Tuning an antibody Fv against a Flavobacteriaceae HPt domain

The surface this antibody covers is mostly helical, with exposed hydrophobic side chains, several charged ones and a short, glycine-rich loop. It belongs to an HPt domain-containing protein from Flavobacteriaceae. All structures and outcomes here are computed, so read them as plausible guesses rather than measurements.

The target: MGVYSIQKIDELSGGDADFALSIIQVFLEETPQDMYSLEQAIAAENHTLIYQAAHKIKPNVDLLGMVRTHQLILGIEQQGRSNGDLQQIRSDFAESKELLAKAMEQIKVDYKLD

The starting Fv: VH: QVQLVQSGAEVKKPGSSVKVSCKASGGSIFDFILSWVRQAPGQGLEWMGWIFPIMRLTNYAQKFQGRVIITADESSNTAYMELNSLKSEDTAVYYCAKSNKFYYDEETKRYILLLHIWGQGTMVTVSS VL: DIVLTQTPLSLPVSLGDQASISCRSSQSLDDSDGYNVLHWYLQKPGQSPKLLIYKTSNRLSGVPDRFSGSGSGTDFTLKISRVEAEDLGVYFCSQKGRGPRYTFGAGTKLELK

Numbering is sequential along each chain. Binder residues are marked VH or VL, and unmarked residues belong to the target. Each step modifies the baseline, meaning the best design so far.

Q: Would VH F52V with VL R98Y be expected to mature affinity?

A: No, predicted affinity erodes. VH Phe52, in CDR-H2, nestles among the target's Leu12, Phe19, Ile23 and Leu63, while VL Arg98 in CDR-L3 only grazes Asp16. Valine is probably too small for that hydrophobic patch, but the variant cannot be placed reliably, and either change could be responsible.

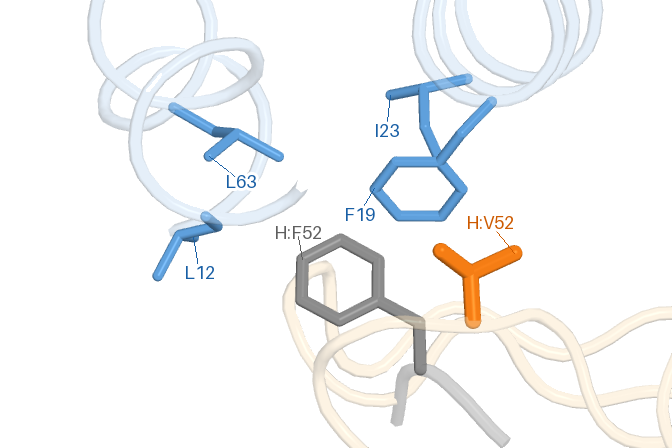
VH F52V beside target Leu12, Phe19, Ile23 and Leu63, with the old side chain gray, the new one orange and target residues blue. The close-ups each come from a single predicted structure, whose polar contacts are dashed; the text goes by what most predictions agree on, which may be fewer bonds.

Q: Is VH I54F with VH R110L predicted to strengthen or weaken binding?

A: It is predicted to weaken it greatly. VH Ile54 in CDR-H2 rests on Pro59, and VH Arg110 in CDR-H3 brushes Gly14 and Gly15. No dependable complex emerges. A rigid ring may crowd Pro59, or leucine may suit the loop's edge poorly.

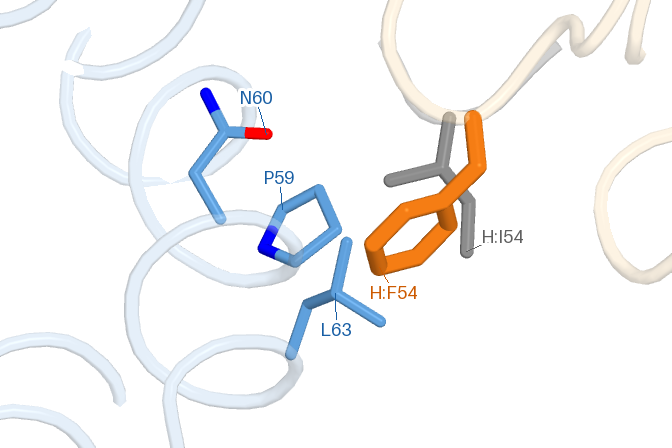
VH I54F with target Pro59, Asn60 and Leu63.

Q: Where does VH I54L with VH R110L land relative to the baseline?

A: Far below it in the prediction, again without a trustworthy placement. Even a conservative replacement beside Pro59 fares badly. That casts suspicion on the shared VH R110L, although the exact shape of isoleucine could also matter.

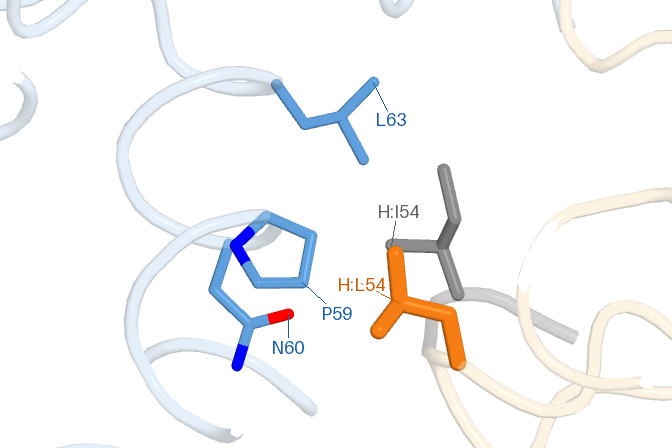
VH I54L with target Pro59, Asn60 and Leu63.

Q: True or false: VH F52Y with VH Y111W would cost some predicted binding.

A: True, modelled binding is lost. VH Tyr52 keeps Leu12 but gives up Phe19, Ile23 and Leu63, perhaps because its hydroxyl is costly to bury. In CDR-H3, VH Trp111 lies against Glu11 as the tyrosine does, and VH Ile33 in CDR-H1 picks up Leu12.

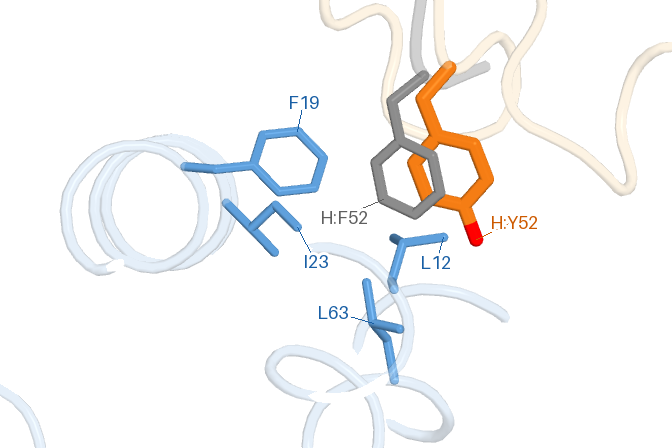
VH F52Y with target Leu12, Phe19, Ile23 and Leu63.

Q: Does VH K101G with VH R110L reduce how well the binder holds on?

A: Yes, the predicted hold is sharply reduced. VH Lys101 in CDR-H3 leans on Glu11 and forms a salt bridge with it, which glycine cannot do. The new arrangement is uncertain, however, and VH R110L again clouds the cause. The starting design remains the baseline.

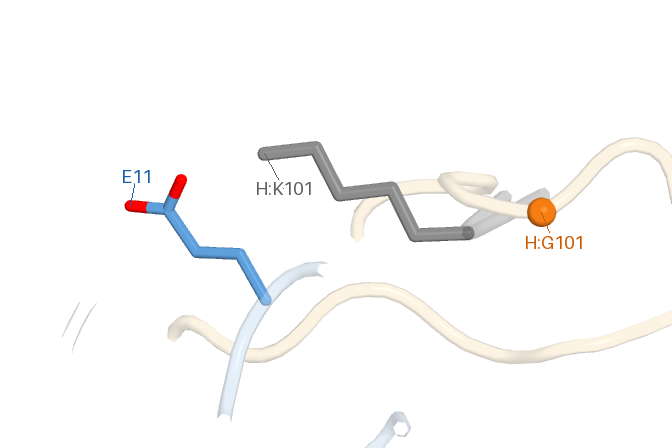
VH K101G with target Glu11.

Q: Would VH F102D with VH I112A count as affinity-maturing?

A: Yes, predicted affinity rises substantially, and both changes enter the baseline. Neither CDR-H3 position makes a lasting target contact before or after, while VL Pro100 in CDR-L3 newly meets Phe19. The contacts hardly explain so large a gain. Replacing two bulky hydrophobic side chains may let CDR-H3 settle differently.

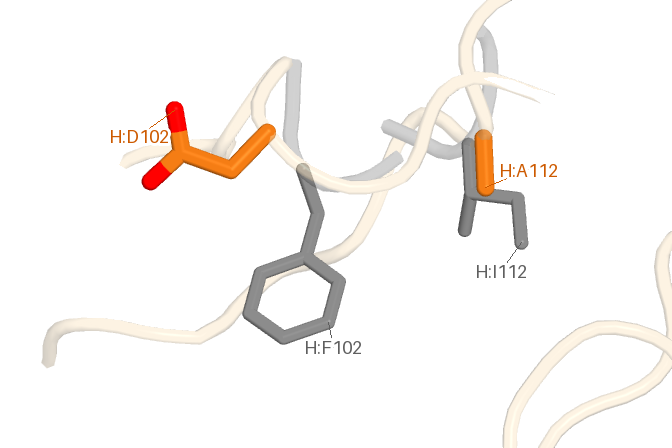
VH F102D and VH I112A, with no target residue close enough to draw.

Q: Is VH D31E with VH I33V predicted to strengthen or weaken binding?

A: Predicted binding weakens markedly. These CDR-H1 positions keep their partners, with VH Glu31 still skimming Leu12 and VH Val33 still against Phe19. Elsewhere, VL Lys96 gains a salt bridge to Asp16, but VL Gly99 loses its backbone hydrogen bond to that residue and VL Pro100 leaves Phe19. Small VH changes seem able to unsettle VL.

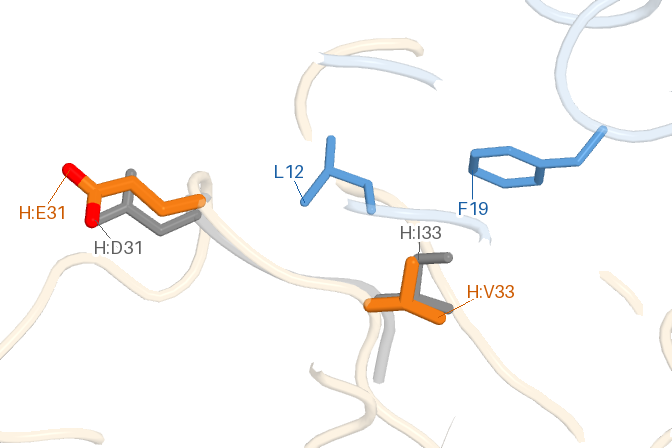
VH I33V and VH D31E with target Leu12 and Phe19.

Q: Where does VH K101G with VL Y35E land against the baseline?

A: It is computed to land far below, with no convincing bound structure. In this baseline VH Lys101 rests on Glu11, while VL Tyr35 in CDR-L1 has no consistent partner. Removing a positive charge and adding a negative one plausibly suits this acidic stretch poorly, and glycine may also loosen CDR-H3.

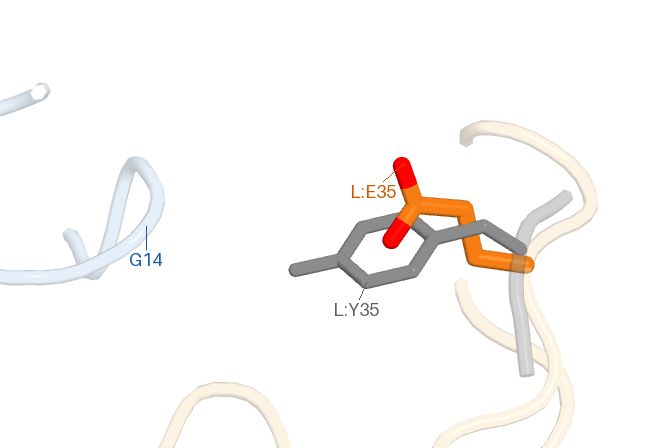
VL Y35E with target Gly14, the variant laid onto the earlier design's pose.

Q: True or false: VL R98Q with VL P100V would cost some binding.

A: False; predicted binding stays about the same, and the baseline stands. VL Val100 keeps Phe19, adds Ser13 and Asp16, and makes a backbone hydrogen bond to Asp16, which also gains a salt bridge from VL Lys96. However, VL Gln98 only brushes Asp16, Ala17 and Asp18, whereas arginine presses against Asp18, and VH Met55 loses Leu63. Gains and losses may cancel.

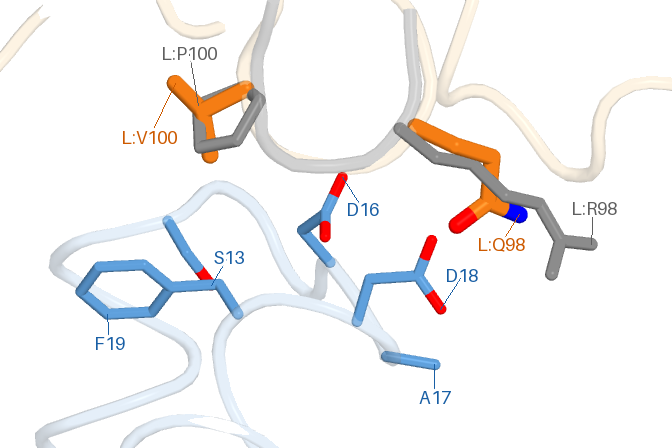
VL P100V and VL R98Q with target Ser13, Asp16, Ala17, Asp18 and Phe19.

Q: May I ask whether VH L57T with VH Y111R loosens the binder's hold?

A: Yes, the modelled hold is much weaker. VH Leu57 in CDR-H2 covers Ser22 and Ile23, and VH Tyr111 lies against Glu11. Smaller, more polar threonine may cover that helix poorly, whatever arginine offers the glutamate. Without a reliable structure, this remains conjecture.

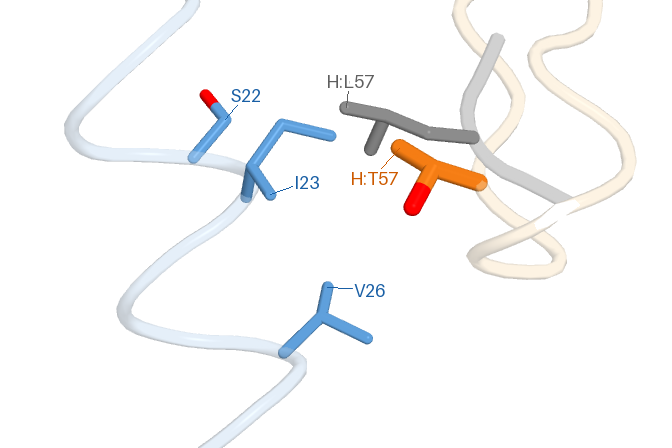
VH L57T with target Ser22, Ile23 and Val26.

Q: Would VH I33L with VH R56W be considered affinity-maturing?

A: No, computed affinity erodes badly. VH Leu33 retains Phe19. In CDR-H2, VH Trp56 lies against Lys56, removing a close pairing of positive charges but also arginine's salt bridge to Glu30. The binder shifts: VH Ile54 gains Leu63, while VH Met55 loses Val26, VH Tyr111 loses Glu11 and VL Gly99 loses its bond to Asp16. Those losses probably outweigh any relief.

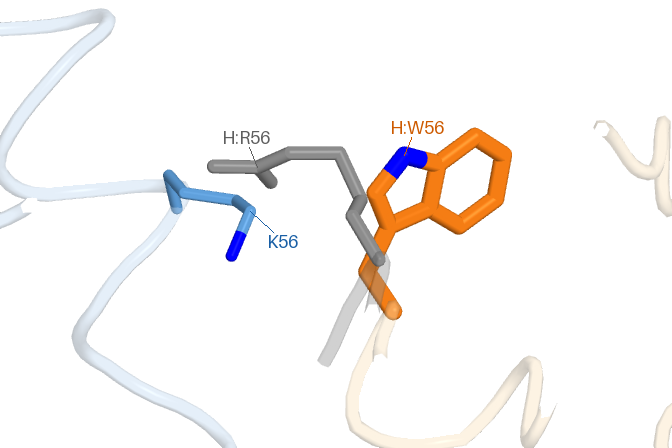
VH R56W with target Lys56, the old binder laid onto the new pose.

Q: Should we expect VH D31F with VL G99D to strengthen or weaken binding?

A: It is predicted to weaken it severely. VH Phe31 engages Leu12 and Phe19, where aspartate merely grazes Leu12, but the binder docks differently. VL Asp99 loses glycine's backbone hydrogen bond to Asp16 and finds no stable partner, possibly because the target's aspartates repel it.

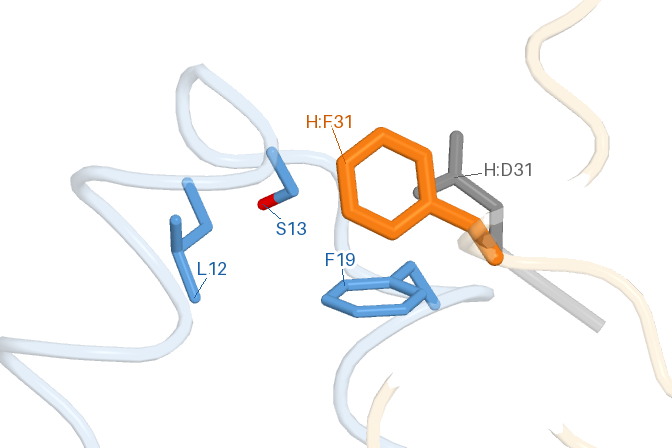
VH D31F with target Leu12, Ser13 and Phe19, the old binder laid onto the new pose.

Q: Where does VH K101R with VL P100L land relative to the baseline?

A: Above it in the prediction, so both changes are carried forward. VH Arg101 stays against Glu11 and adds a salt bridge that the baseline's lysine lacks. VL Leu100 keeps Phe19, reaches Ser13 and Asp16, and forms a backbone hydrogen bond to Asp16, plausibly through the amide hydrogen that proline lacks. Either change may drive the gain, which comes despite VH Met55 losing Leu63 and VH Tyr111 losing Glu11.

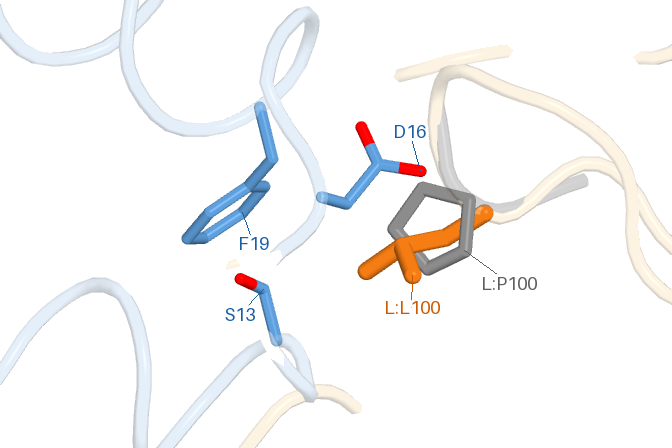
VL P100L with target Ser13, Asp16 and Phe19.

Q: True or false: VL Y35F with VL G99K would cost some binding.

A: True, a great deal of predicted binding is lost. VL Tyr35 now lies against Asp16 and hydrogen bonds to the Ala17 backbone, and phenylalanine, lacking the hydroxyl, keeps neither contact. VL Lys99 preserves the backbone bond to Asp16 and adds Asp18, while VH Met55 regains Leu63. The missing hydroxyl is a likely culprit, though replacing glycine could also strain the loop.

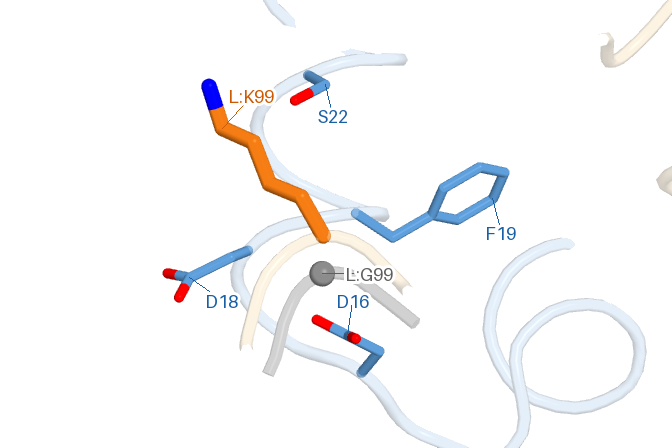
VL G99K with target Asp16, Asp18, Phe19 and Ser22.

Q: Does VL G99L with VL L100P reduce the binder's grip?

A: Yes, the expected grip falls steeply, and no credible docking remains. Both baseline residues make backbone hydrogen bonds to Asp16, and VL Leu100 also covers Ser13 and Phe19. Since earlier baselines tolerate proline, losing the small, flexible glycine may be the larger problem.

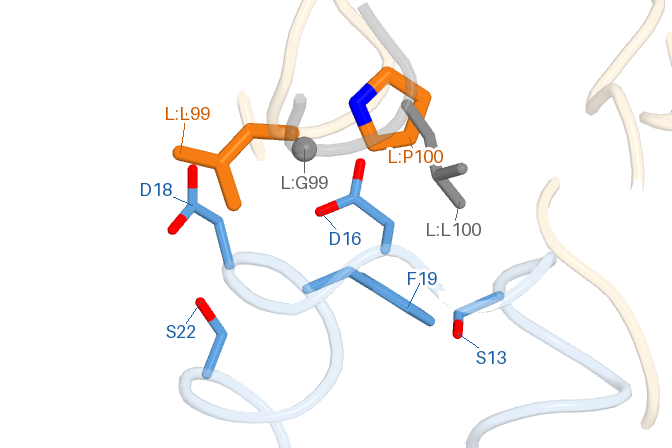
VL G99L and VL L100P with target Ser13, Asp16, Asp18, Phe19 and Ser22.

Q: Would VH M55N with VH R56W mature affinity?

A: No, predicted affinity declines. VH Met55 in CDR-H2 spans Ile23, Val26 and Asn60, whereas the shorter, polar asparagine keeps only Val26. VH Trp56 removes the positive charge near Lys56 but makes no lasting contact, and VH Tyr111 returns to Glu11. Thinner hydrophobic coverage is a reasonable explanation, though the tryptophan may contribute.

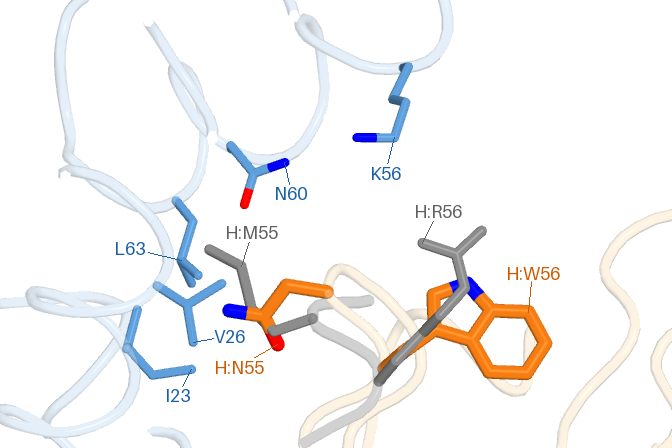
VH M55N and VH R56W with target Ile23, Val26, Lys56, Asn60 and Leu63.

The best design overall carries VH K101R, VH F102D, VH I112A and VL P100L. It is predicted to bind far better than the start, with a confidently modelled interface.

Its sequence: VH: QVQLVQSGAEVKKPGSSVKVSCKASGGSIFDFILSWVRQAPGQGLEWMGWIFPIMRLTNYAQKFQGRVIITADESSNTAYMELNSLKSEDTAVYYCAKSNRDYYDEETKRYALLLHIWGQGTMVTVSS VL: DIVLTQTPLSLPVSLGDQASISCRSSQSLDDSDGYNVLHWYLQKPGQSPKLLIYKTSNRLSGVPDRFSGSGSGTDFTLKISRVEAEDLGVYFCSQKGRGLRYTFGAGTKLELK

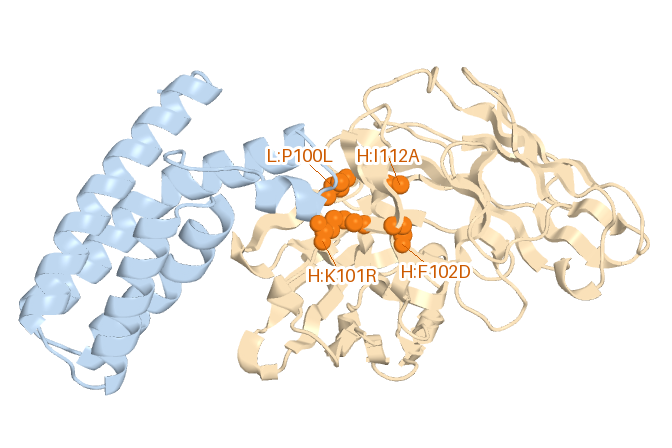
The final complex, with the target pale blue, the binder pale orange and side chains that differ from the start as orange spheres.

So what does this target want? The predictions favor a closely fitted hydrophobic core, with VH Phe52 among Leu12, Phe19, Ile23 and Leu63. VH Ile33, VH Trp50, VH Leu57 and VL Leu100 also gather around Phe19, while VH Ile54 and VH Met55 extend the coverage to Pro59, Val26 and Asn60.

Along the acidic edge, they favor positive side chains, with VH Arg101 at Glu11 and VL Arg98 at Asp18. They also favor hydrogen bonds around the short loop, from VL Tyr35 to Ala17 and from VL Gly99 and VL Leu100 to Asp16. Away from direct contact, VH Asp102 and VH Ala112 are preferred as a pair.

Because the changes come in pairs, individual warnings are tentative. Still, the predictions argue against shrinking the core side chains or making them polar, adding negative charge facing the target's loop, replacing VL Gly99 or VL Tyr35, and introducing VH R110L or VH R56W.